# Shaping a nanobody against an SRPBCC family protein

The target is an SRPBCC family protein from Solirubrobacterales: MGRVRAEVEVAALASVVEELWYDTSRWPTFVDGLAHVAKVEGDWPRDGRVVWDARPGGRGRVIERVVAYEARAGQTVAVEDERITGTQRLAFTPTDRGCRVRLELDYAVKDRRPLMAVVDLLFVRRPMGDALRRTLVRLRREVDAADLVL

The starting nanobody, numbered sequentially along its chain: QVQLVESGGGSVQAGGSLRLSCAASGNTSSIKTYGWFRQAPGKEREGVAALGTITKNAYYADSVKGRFTVSLDNAKNTVYLQMNSLKPEDTALYYCAATNKYLLRGFLRPSAYQYWGQGTQVTVSA

The predicted pose of the binder on its target:
């Protein structure tokens, strides 16, 4: 079992940031390693799932299935790809300057062999943490570049 | 490339209810925010309610909060404004509006919106 976490402060209210985060048509601009969204099913982001394909050499097909959703507060999804299964938690917390966006992934490596599980934990944890951080930095950039109406 | 058509206006006694509908057509998948506005004779157009299309977060003017509810039916591309406990001061021409921009603020400002309907009249008798 591994855990990775990333966070960023964004100069916008959670209600604004979550509209962008849940807009899967915009995911190619900020989700790290994503080539394209293959399918959106159900009443996303309240329930259902998103299936997306990573760029070649990456995670393969990624499935995000909604476990929990609360408006302006975040979402929990079950995540599965070629190498891992896990639970990803998105949280928005109000701040004086906007909101803090946190991503947390708890995961298990699918290869259950004892030594390979330890090795995969080490080689999966750092790259996955970096991917979450890059995604959040790009999300902040998208918010900073969004058309603002005062 | 978006057209908005309001319906459901009419006359009602104070304390009554009405539900306005706004049917959107054209490139509706690009719409990020819908808004409801109103204009009474001799007054400036003012924002009433707004709704984000992805999460359906709603925003209301203080004067209607608790009485009005905005909602969206994605399957029909139709936005509703449920107006309860109506007062004579709610009498106005009501407009549906939409924008394809993410709004950080100004959800109730007319200048934030790109597309507008023709309006539907709501009259509330004392």
């Amino acid at each position: 079992m591994g855990r990775v976490r990333a966070e960023v402060e964004v100069a916008a209210l959670a209600s604004v940031v979550e509209e962008l985060w849940y807009d899967t048509s915009r995911w190619p601009t900020f989700v790290d390693g994503l080539a394209h969204v293959a399918k959106v099913e159900g009443d996303w982001p309240r329930d259902g799932r998103v299936v997306w394909d990573a760029r070649p050499g990456g995670r393969g097909r990624v499935i995000e299935r909604v476990v929990a959703y609360e408006a302006r507060a975040g979402q929990t999804v079950a995540v599965e790809d070629e190498r891992i299964t896990g639970t990803q938690r998105l949280a928005f917390t109000p701040t004086d300057r906007g909101c803090r966006v946190r991503l947390e992934l708890d995961y298990a490596v699918k290869d259950r062999r004892p030594l390979m599980a330890v090795v995969d934990l080490l080689f999966v944890r750092r790259p996955m943490g970096d991917a979450l951080r890059r995604t959040l930095v790009r999300l902040r950039r998208e918010v900073d570049a969004a058309d603002l109406v005062l | 490339q978006v057209q908005l058509v309001e319906s459901g206006g009419g006359s009602v006694q104070a304390g009554g209810s009405l539900r306005l509908s706004c049917a959107a057509s054209g490139n509706t998948s690009s719409i990020k925010t819908y808004g409801w506005f109103r204009q009474a004779p001799g007054k400036e157009r003012e924002g009433v309610a707004a709704l984000g299309t992805i999460t359906k977060n709603a925003y209301y003017a203080d004067s209607v909060k608790g009485r009005f509810t905005v909602s969206l039916d994605n399957a029909k591309n139709t936005v509703y404004l449920q107006m309860n406990s109506l007062k004579p001061e709610d009498t106005a021409l009501y407009y549906c509006a939409a924008t394809n921009k993410y709004l950080l603020r100004g959800f109730l400002r007319p200048s934030a919106y790109q597309y507008w309907g023709q309006g539907t009249q709501v009259t509330v008798s004392a």

All structures and binding effects here come from computation rather than measurement.

## CDR2 and the target's C-terminal tail

Round 1. What happens when the binder takes A58P in CDR2 and R105L in CDR3?

Result: Predicted affinity rises, and both substitutions enter the running best. A58 has no steady contact, while proline grazes target R72. Leucine at 105 rests against target L150, as arginine does. Elsewhere, binder N57 gains hydrogen bonds to target R46 and Y69, binder K56 no longer sits near the like charge of R46, and binder R109 loses its packing against L150. Proline may settle CDR2 into a better shape, but neither substitution can be credited alone.

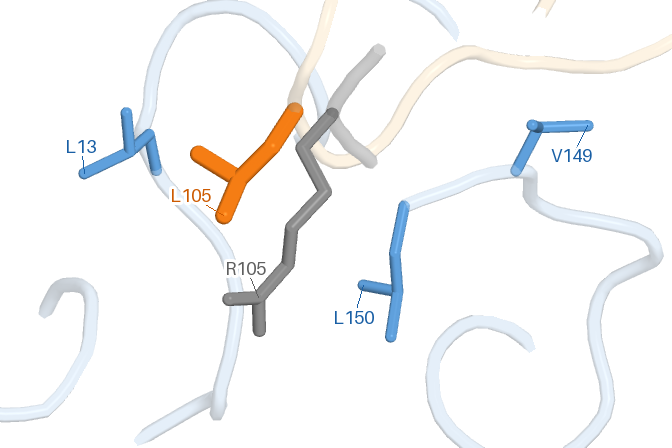
R105L beside target L13, V149 and L150, with the old side chain gray, the new one orange and target residues blue. Throughout, dashed lines are the polar contacts of just the one model drawn; some don't hold up in repeat predictions, and the text doesn't count them.

Round 2. How does G52R in CDR2 fare?

Result: It scores below the running best. Glycine only brushes target E19, whereas arginine lies against it, but binder N57 loses its hydrogen bonds to target R46 and Y69. A positive charge near glutamate looks attractive, yet no salt bridge appears, and the added bulk probably shifts the loop.

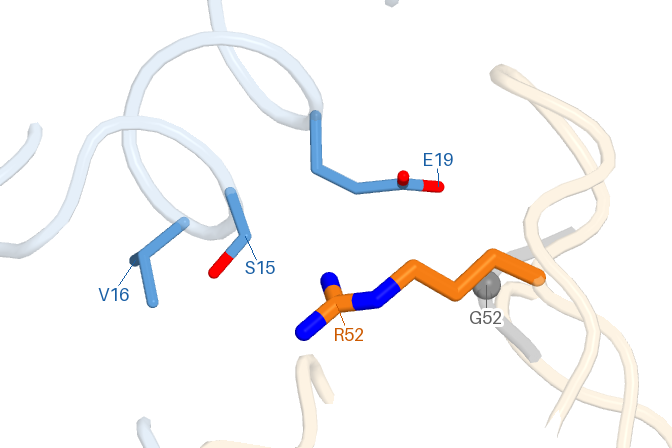
G52R beside target S15, V16 and E19.

Round 3. What if G52R comes with K101R in CDR3?

Result: Computed binding goes down. R52 lies against target E19 and hydrogen-bonds to the backbone of target S15. Arginine at 101 keeps lysine's salt bridge to target D147 and its contact with V149. However, binder N57 again loses target R46 and Y69, and binder K56 returns to the vicinity of R46. The repeated N57 loss points toward G52R.

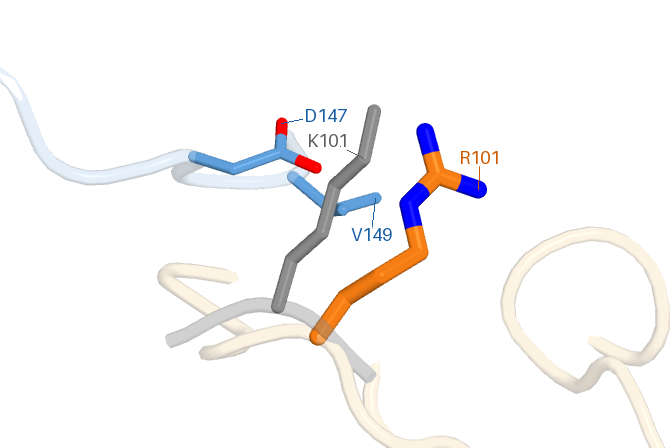
K101R beside target D147 and V149.

Round 4. What do I54K and N57F, both in CDR2, do together?

Result: The predicted effect is strongly negative. In the running best, I54 lies against target Y22 and D23 and makes a backbone hydrogen bond to E19, while binder N57 bonds to target E18, R46 and Y69. The variant cannot be placed reliably, so its contacts are unknown. Phenylalanine cannot reproduce asparagine's side-chain hydrogen bonds, and lysine may fit less snugly than isoleucine, so either could be responsible.

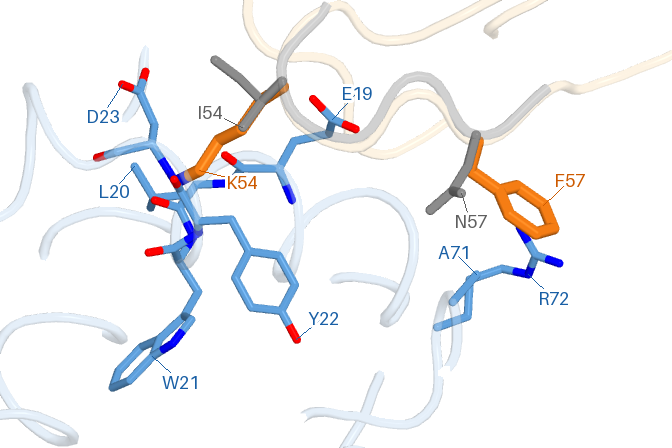
I54K and N57F laid onto the earlier design's pose, near target E19, Y22, D23 and R72.

## Around target D23

Round 5. What follows from Y102A in CDR3?

Result: Predicted affinity falls sharply. Tyrosine lies across target E19 and L20 and hydrogen-bonds to D23. Alanine makes only glancing contact with target L20 and D147 to V149. Since this substitution stands alone, it suggests that the ring, its hydroxyl or both help anchor the binder.

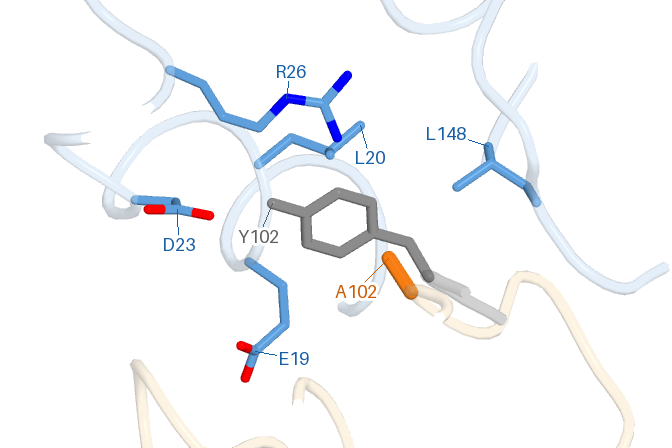
Y102A among target E19, L20, D23, R26 and L148.

Round 6. How does the design respond to K32R in CDR1?

Result: Computed binding goes up, and K32R joins the running best. Arginine preserves lysine's salt bridge to target D23 and adds a hydrogen bond to target S25. Its broad guanidinium group offers the same charge with more hydrogen-bond donors, which plausibly suits this polar patch.

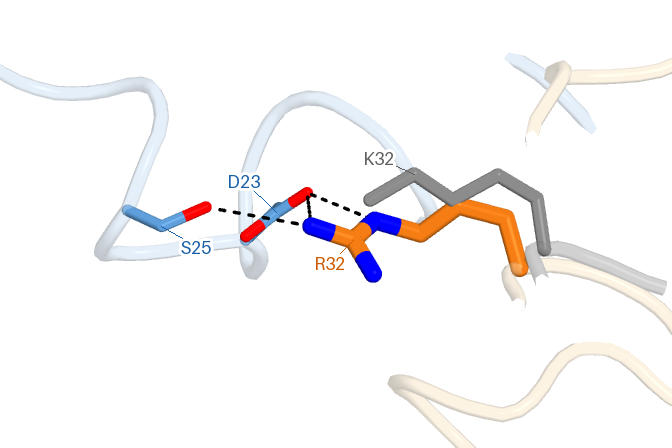
K32R beside target D23 and S25.

Round 7. What about R32N in CDR1 with F107E in CDR3?

Result: The pair scores below the running best. Short, neutral asparagine loses the salt bridge to target D23 and the hydrogen bond to S25. Binder F107 skims target S15 and V16, while glutamate finds no lasting partner. Binder Y102 also loses its packing against target L148. The missing salt bridge is a likely cost, though F107E may contribute.

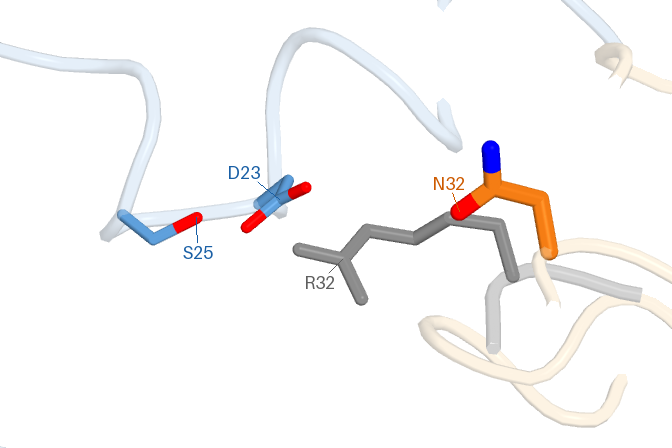
R32N beside target D23 and S25.

## Between the target's E19 helix and its tail

Round 8. What does G52E in CDR2 do?

Result: Computed binding drops steeply. Glycine sits just within reach of target E19, and with glutamate there is no dependable model of the complex. Arginine and glutamate both do worse than glycine, which suggests limited room or a need for glycine's backbone freedom. Repulsion from E19 could explain glutamate's larger penalty.

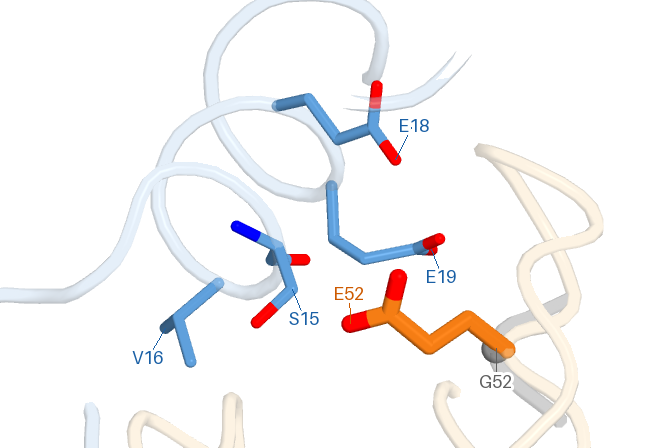
G52E laid onto the earlier design's pose, near target S15, V16, E18 and E19.

Round 9. How does Y102R in CDR3 compare?

Result: It scores far below the running best. There, tyrosine fits against target E19, L20 and L148, hydrogen-bonds to D23 and shares a backbone hydrogen bond with L148. The arginine variant has no trustworthy placement. Despite the nearby acids, a flexible charged chain seems a poor replacement for a ring lying against leucines.

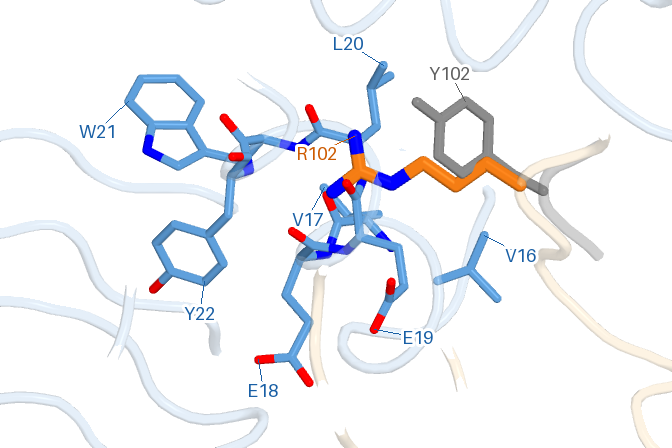
Y102R laid onto the earlier design's pose, along target V16 to Y22.

Round 10. What is the effect of S111Y in CDR3?

Result: The predicted effect is large and negative. Serine grazes target L150, and tyrosine merely grazes V149 instead. The losses lie elsewhere: binder N57 gives up its hydrogen bond to target Y69, binder Y59 its packing against target S15, and binder Y102 its packing against target L148. The larger ring may nudge the whole binder out of position.

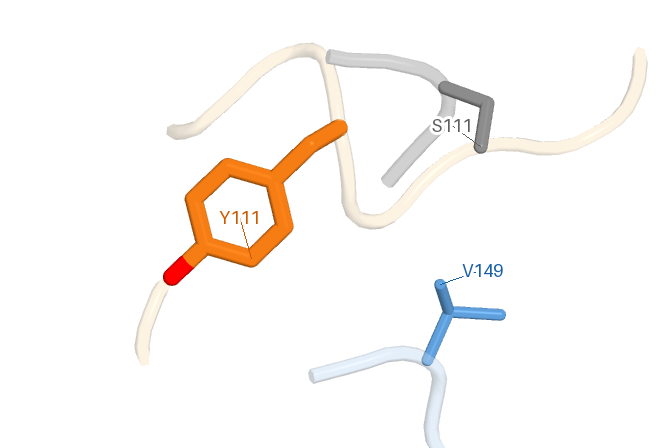
S111Y beside target V149.

Round 11. What happens with G52K in CDR2 plus Y102R in CDR3?

Result: Predicted affinity falls a long way. Glycine's light touch on target E19 and tyrosine's contacts with the helix and tail give way to an uncertain arrangement. Y102R is already very costly alone, so lysine's own effect is unclear, beyond its failure to rescue the design.

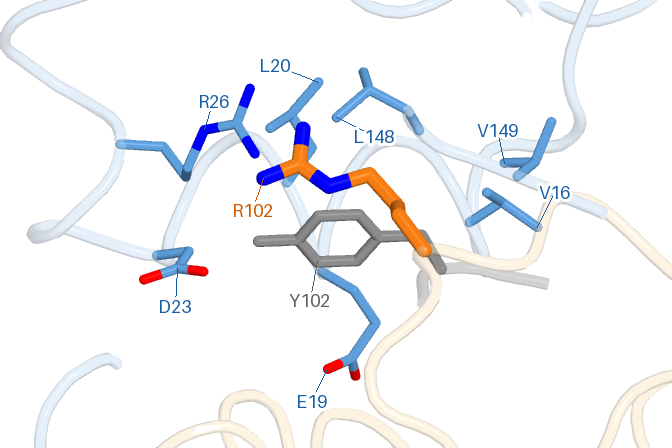
Y102R laid onto the earlier design's pose, near target E19, L20, D23 and L148.

## CDR3 and CDR2 along target V16 to Y22

Round 12. How does L104V in CDR3 fare?

Result: Computed binding goes down sharply. Leucine rests against target A12 and V16, whereas the valine variant cannot be positioned with confidence. Valine is also hydrophobic, but it is shorter and branches next to the backbone, which might disturb the loop's shape.

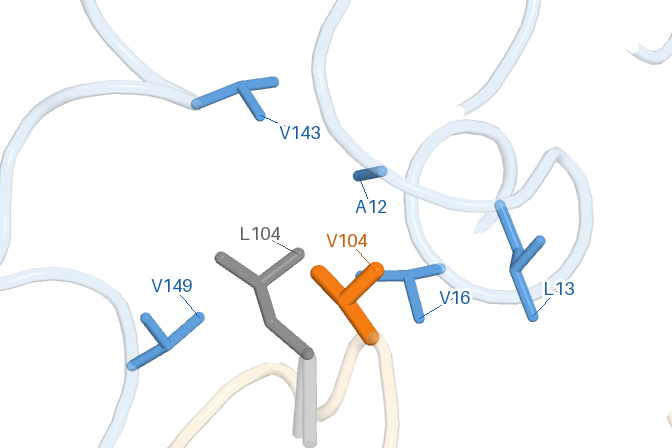
L104V laid onto the earlier design's pose, near target A12, L13 and V16.

Round 13. What comes of T55K in CDR2 with L103Y in CDR3?

Result: The variant scores far below the running best. T55 nestles among target E18, E19 and Y22, hydrogen-bonds to E19 and makes backbone hydrogen bonds with E19 and R46. Binder L103 leans on target L150. No reliable complex emerges after the change. Lysine may be too long for threonine's niche, although L103Y could share the blame.

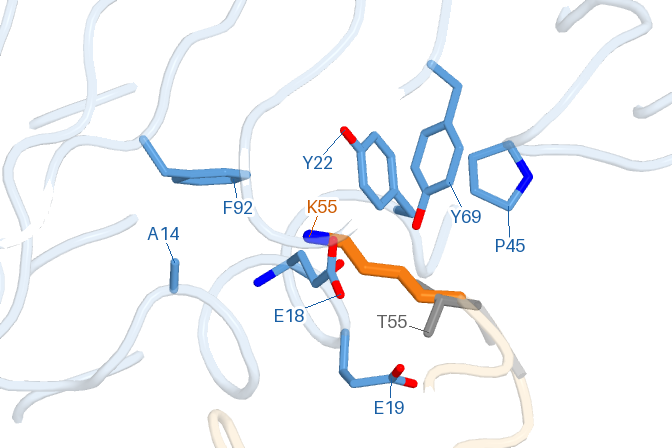
T55K laid onto the earlier design's pose, near target E18, E19, Y22, P45 and Y69.

Round 14. What do Y102L and L105R, both in CDR3, do together?

Result: Their predicted effect is strongly negative. Leucine at 102 keeps contact with target L20 and L148, but loses the packing against E19, the hydrogen bond to D23 and the backbone bond with L148. The restored R105 sits more firmly against target L150 than leucine does, and binder L103 gains contact with target V149. Given the other replacements of Y102, losing tyrosine is the likelier cause, though it is not isolated here.

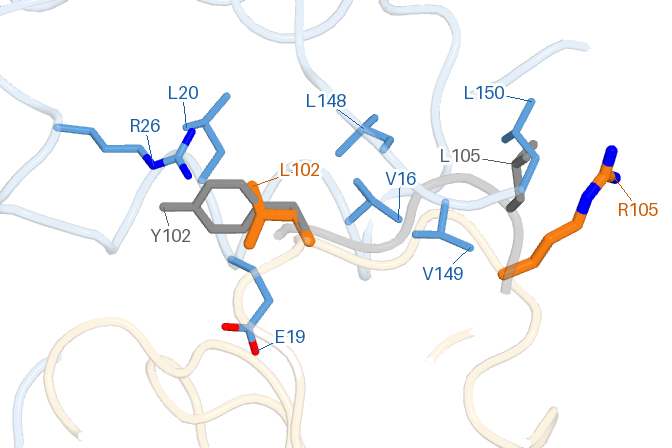
Y102L and L105R near target E19, L20 and L148 to L150.

Round 15. How does L104S in CDR3 fare?

Result: Predicted affinity rises greatly, and L104S enters the running best. Leucine's packing against target A12 and V16 gives way to faint contact with V16 and L148, while binder Y59 gains a hydrogen bond to target R72. The local contacts do not explain so large a gain. Since valine does badly, shortening alone is not enough; perhaps small, polar, unbranched serine lets the loop settle differently.

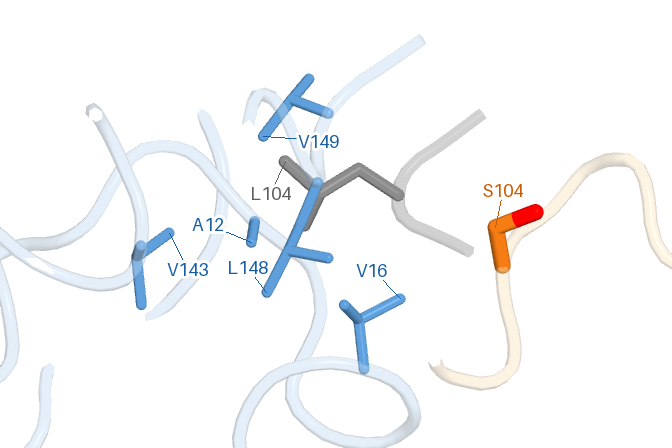
L104S among target A12, V16, V143, L148 and V149.

Round 16. What happens with T55H in CDR2 and S104L in CDR3?

Result: Computed binding goes down heavily. The variant has no credible placement to compare with threonine's network around target E19 or serine's light contacts with target V16 and L148. S104L undoes a large gain and could account for the fall by itself. Histidine may also crowd threonine's niche, but its share is unknown.

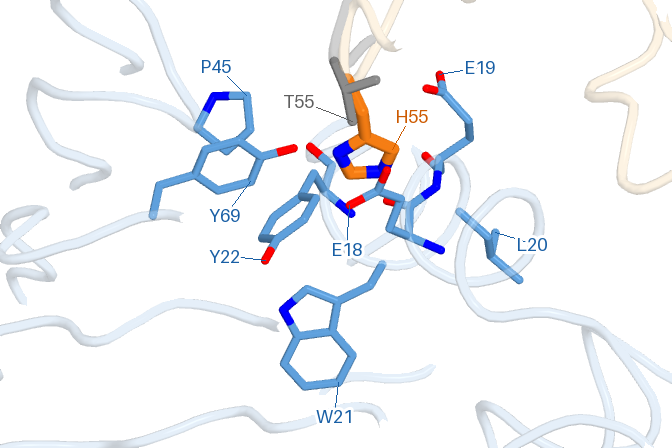
T55H laid onto the earlier design's pose, near target E18, E19, Y22, P45 and Y69.

## The whole interface

The best design overall comes from round 15. It carries K32R, A58P, L104S and R105L, has a confidently modelled interface and scores far above the start in predicted binding.

Its sequence: QVQLVESGGGSVQAGGSLRLSCAASGNTSSIRTYGWFRQAPGKEREGVAALGTITKNPYYADSVKGRFTVSLDNAKNTVYLQMNSLKPEDTALYYCAATNKYLSLGFLRPSAYQYWGQGTQVTVSA

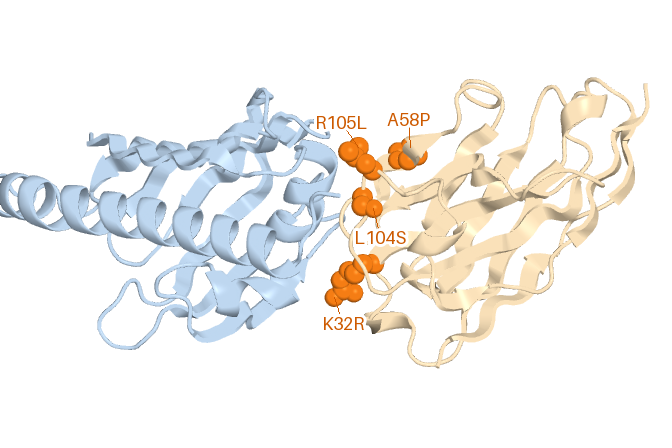
The final complex, with the target pale blue, the binder pale orange and side chains that differ from the start as orange spheres.

The predictions favor a binder that grips the target from E18 to D23 with all three CDRs. In CDR3, they favor tyrosine at 102, with its ring against target E19, L20 and L148 and a hydrogen bond to D23. In CDR1, they favor a long, positive side chain at 32 to pair with target D23, with arginine ahead of lysine.

In CDR2, the favored arrangement has hydrophobic I54 and compact, polar T55 against target E19 and Y22, with the amide of binder N57 bonding to target E18, R46 and Y69. Binder K56 pairs with target D43, and binder Y59 lies against target S15 and R72. Proline at 58 and leucine at 105, which ends up against target L13, are supported only as a pair. At 104, serine is preferred to leucine and valine, even though it makes little contact.

The predictions argue against replacing Y102, putting long charged side chains at 52, or introducing valine at 104 or tyrosine at 111. Larger residues at 54, 55 and 57 also look risky, though that evidence comes only from paired substitutions. A new contact deserves caution whenever it costs the existing ones at binder N57 or Y102.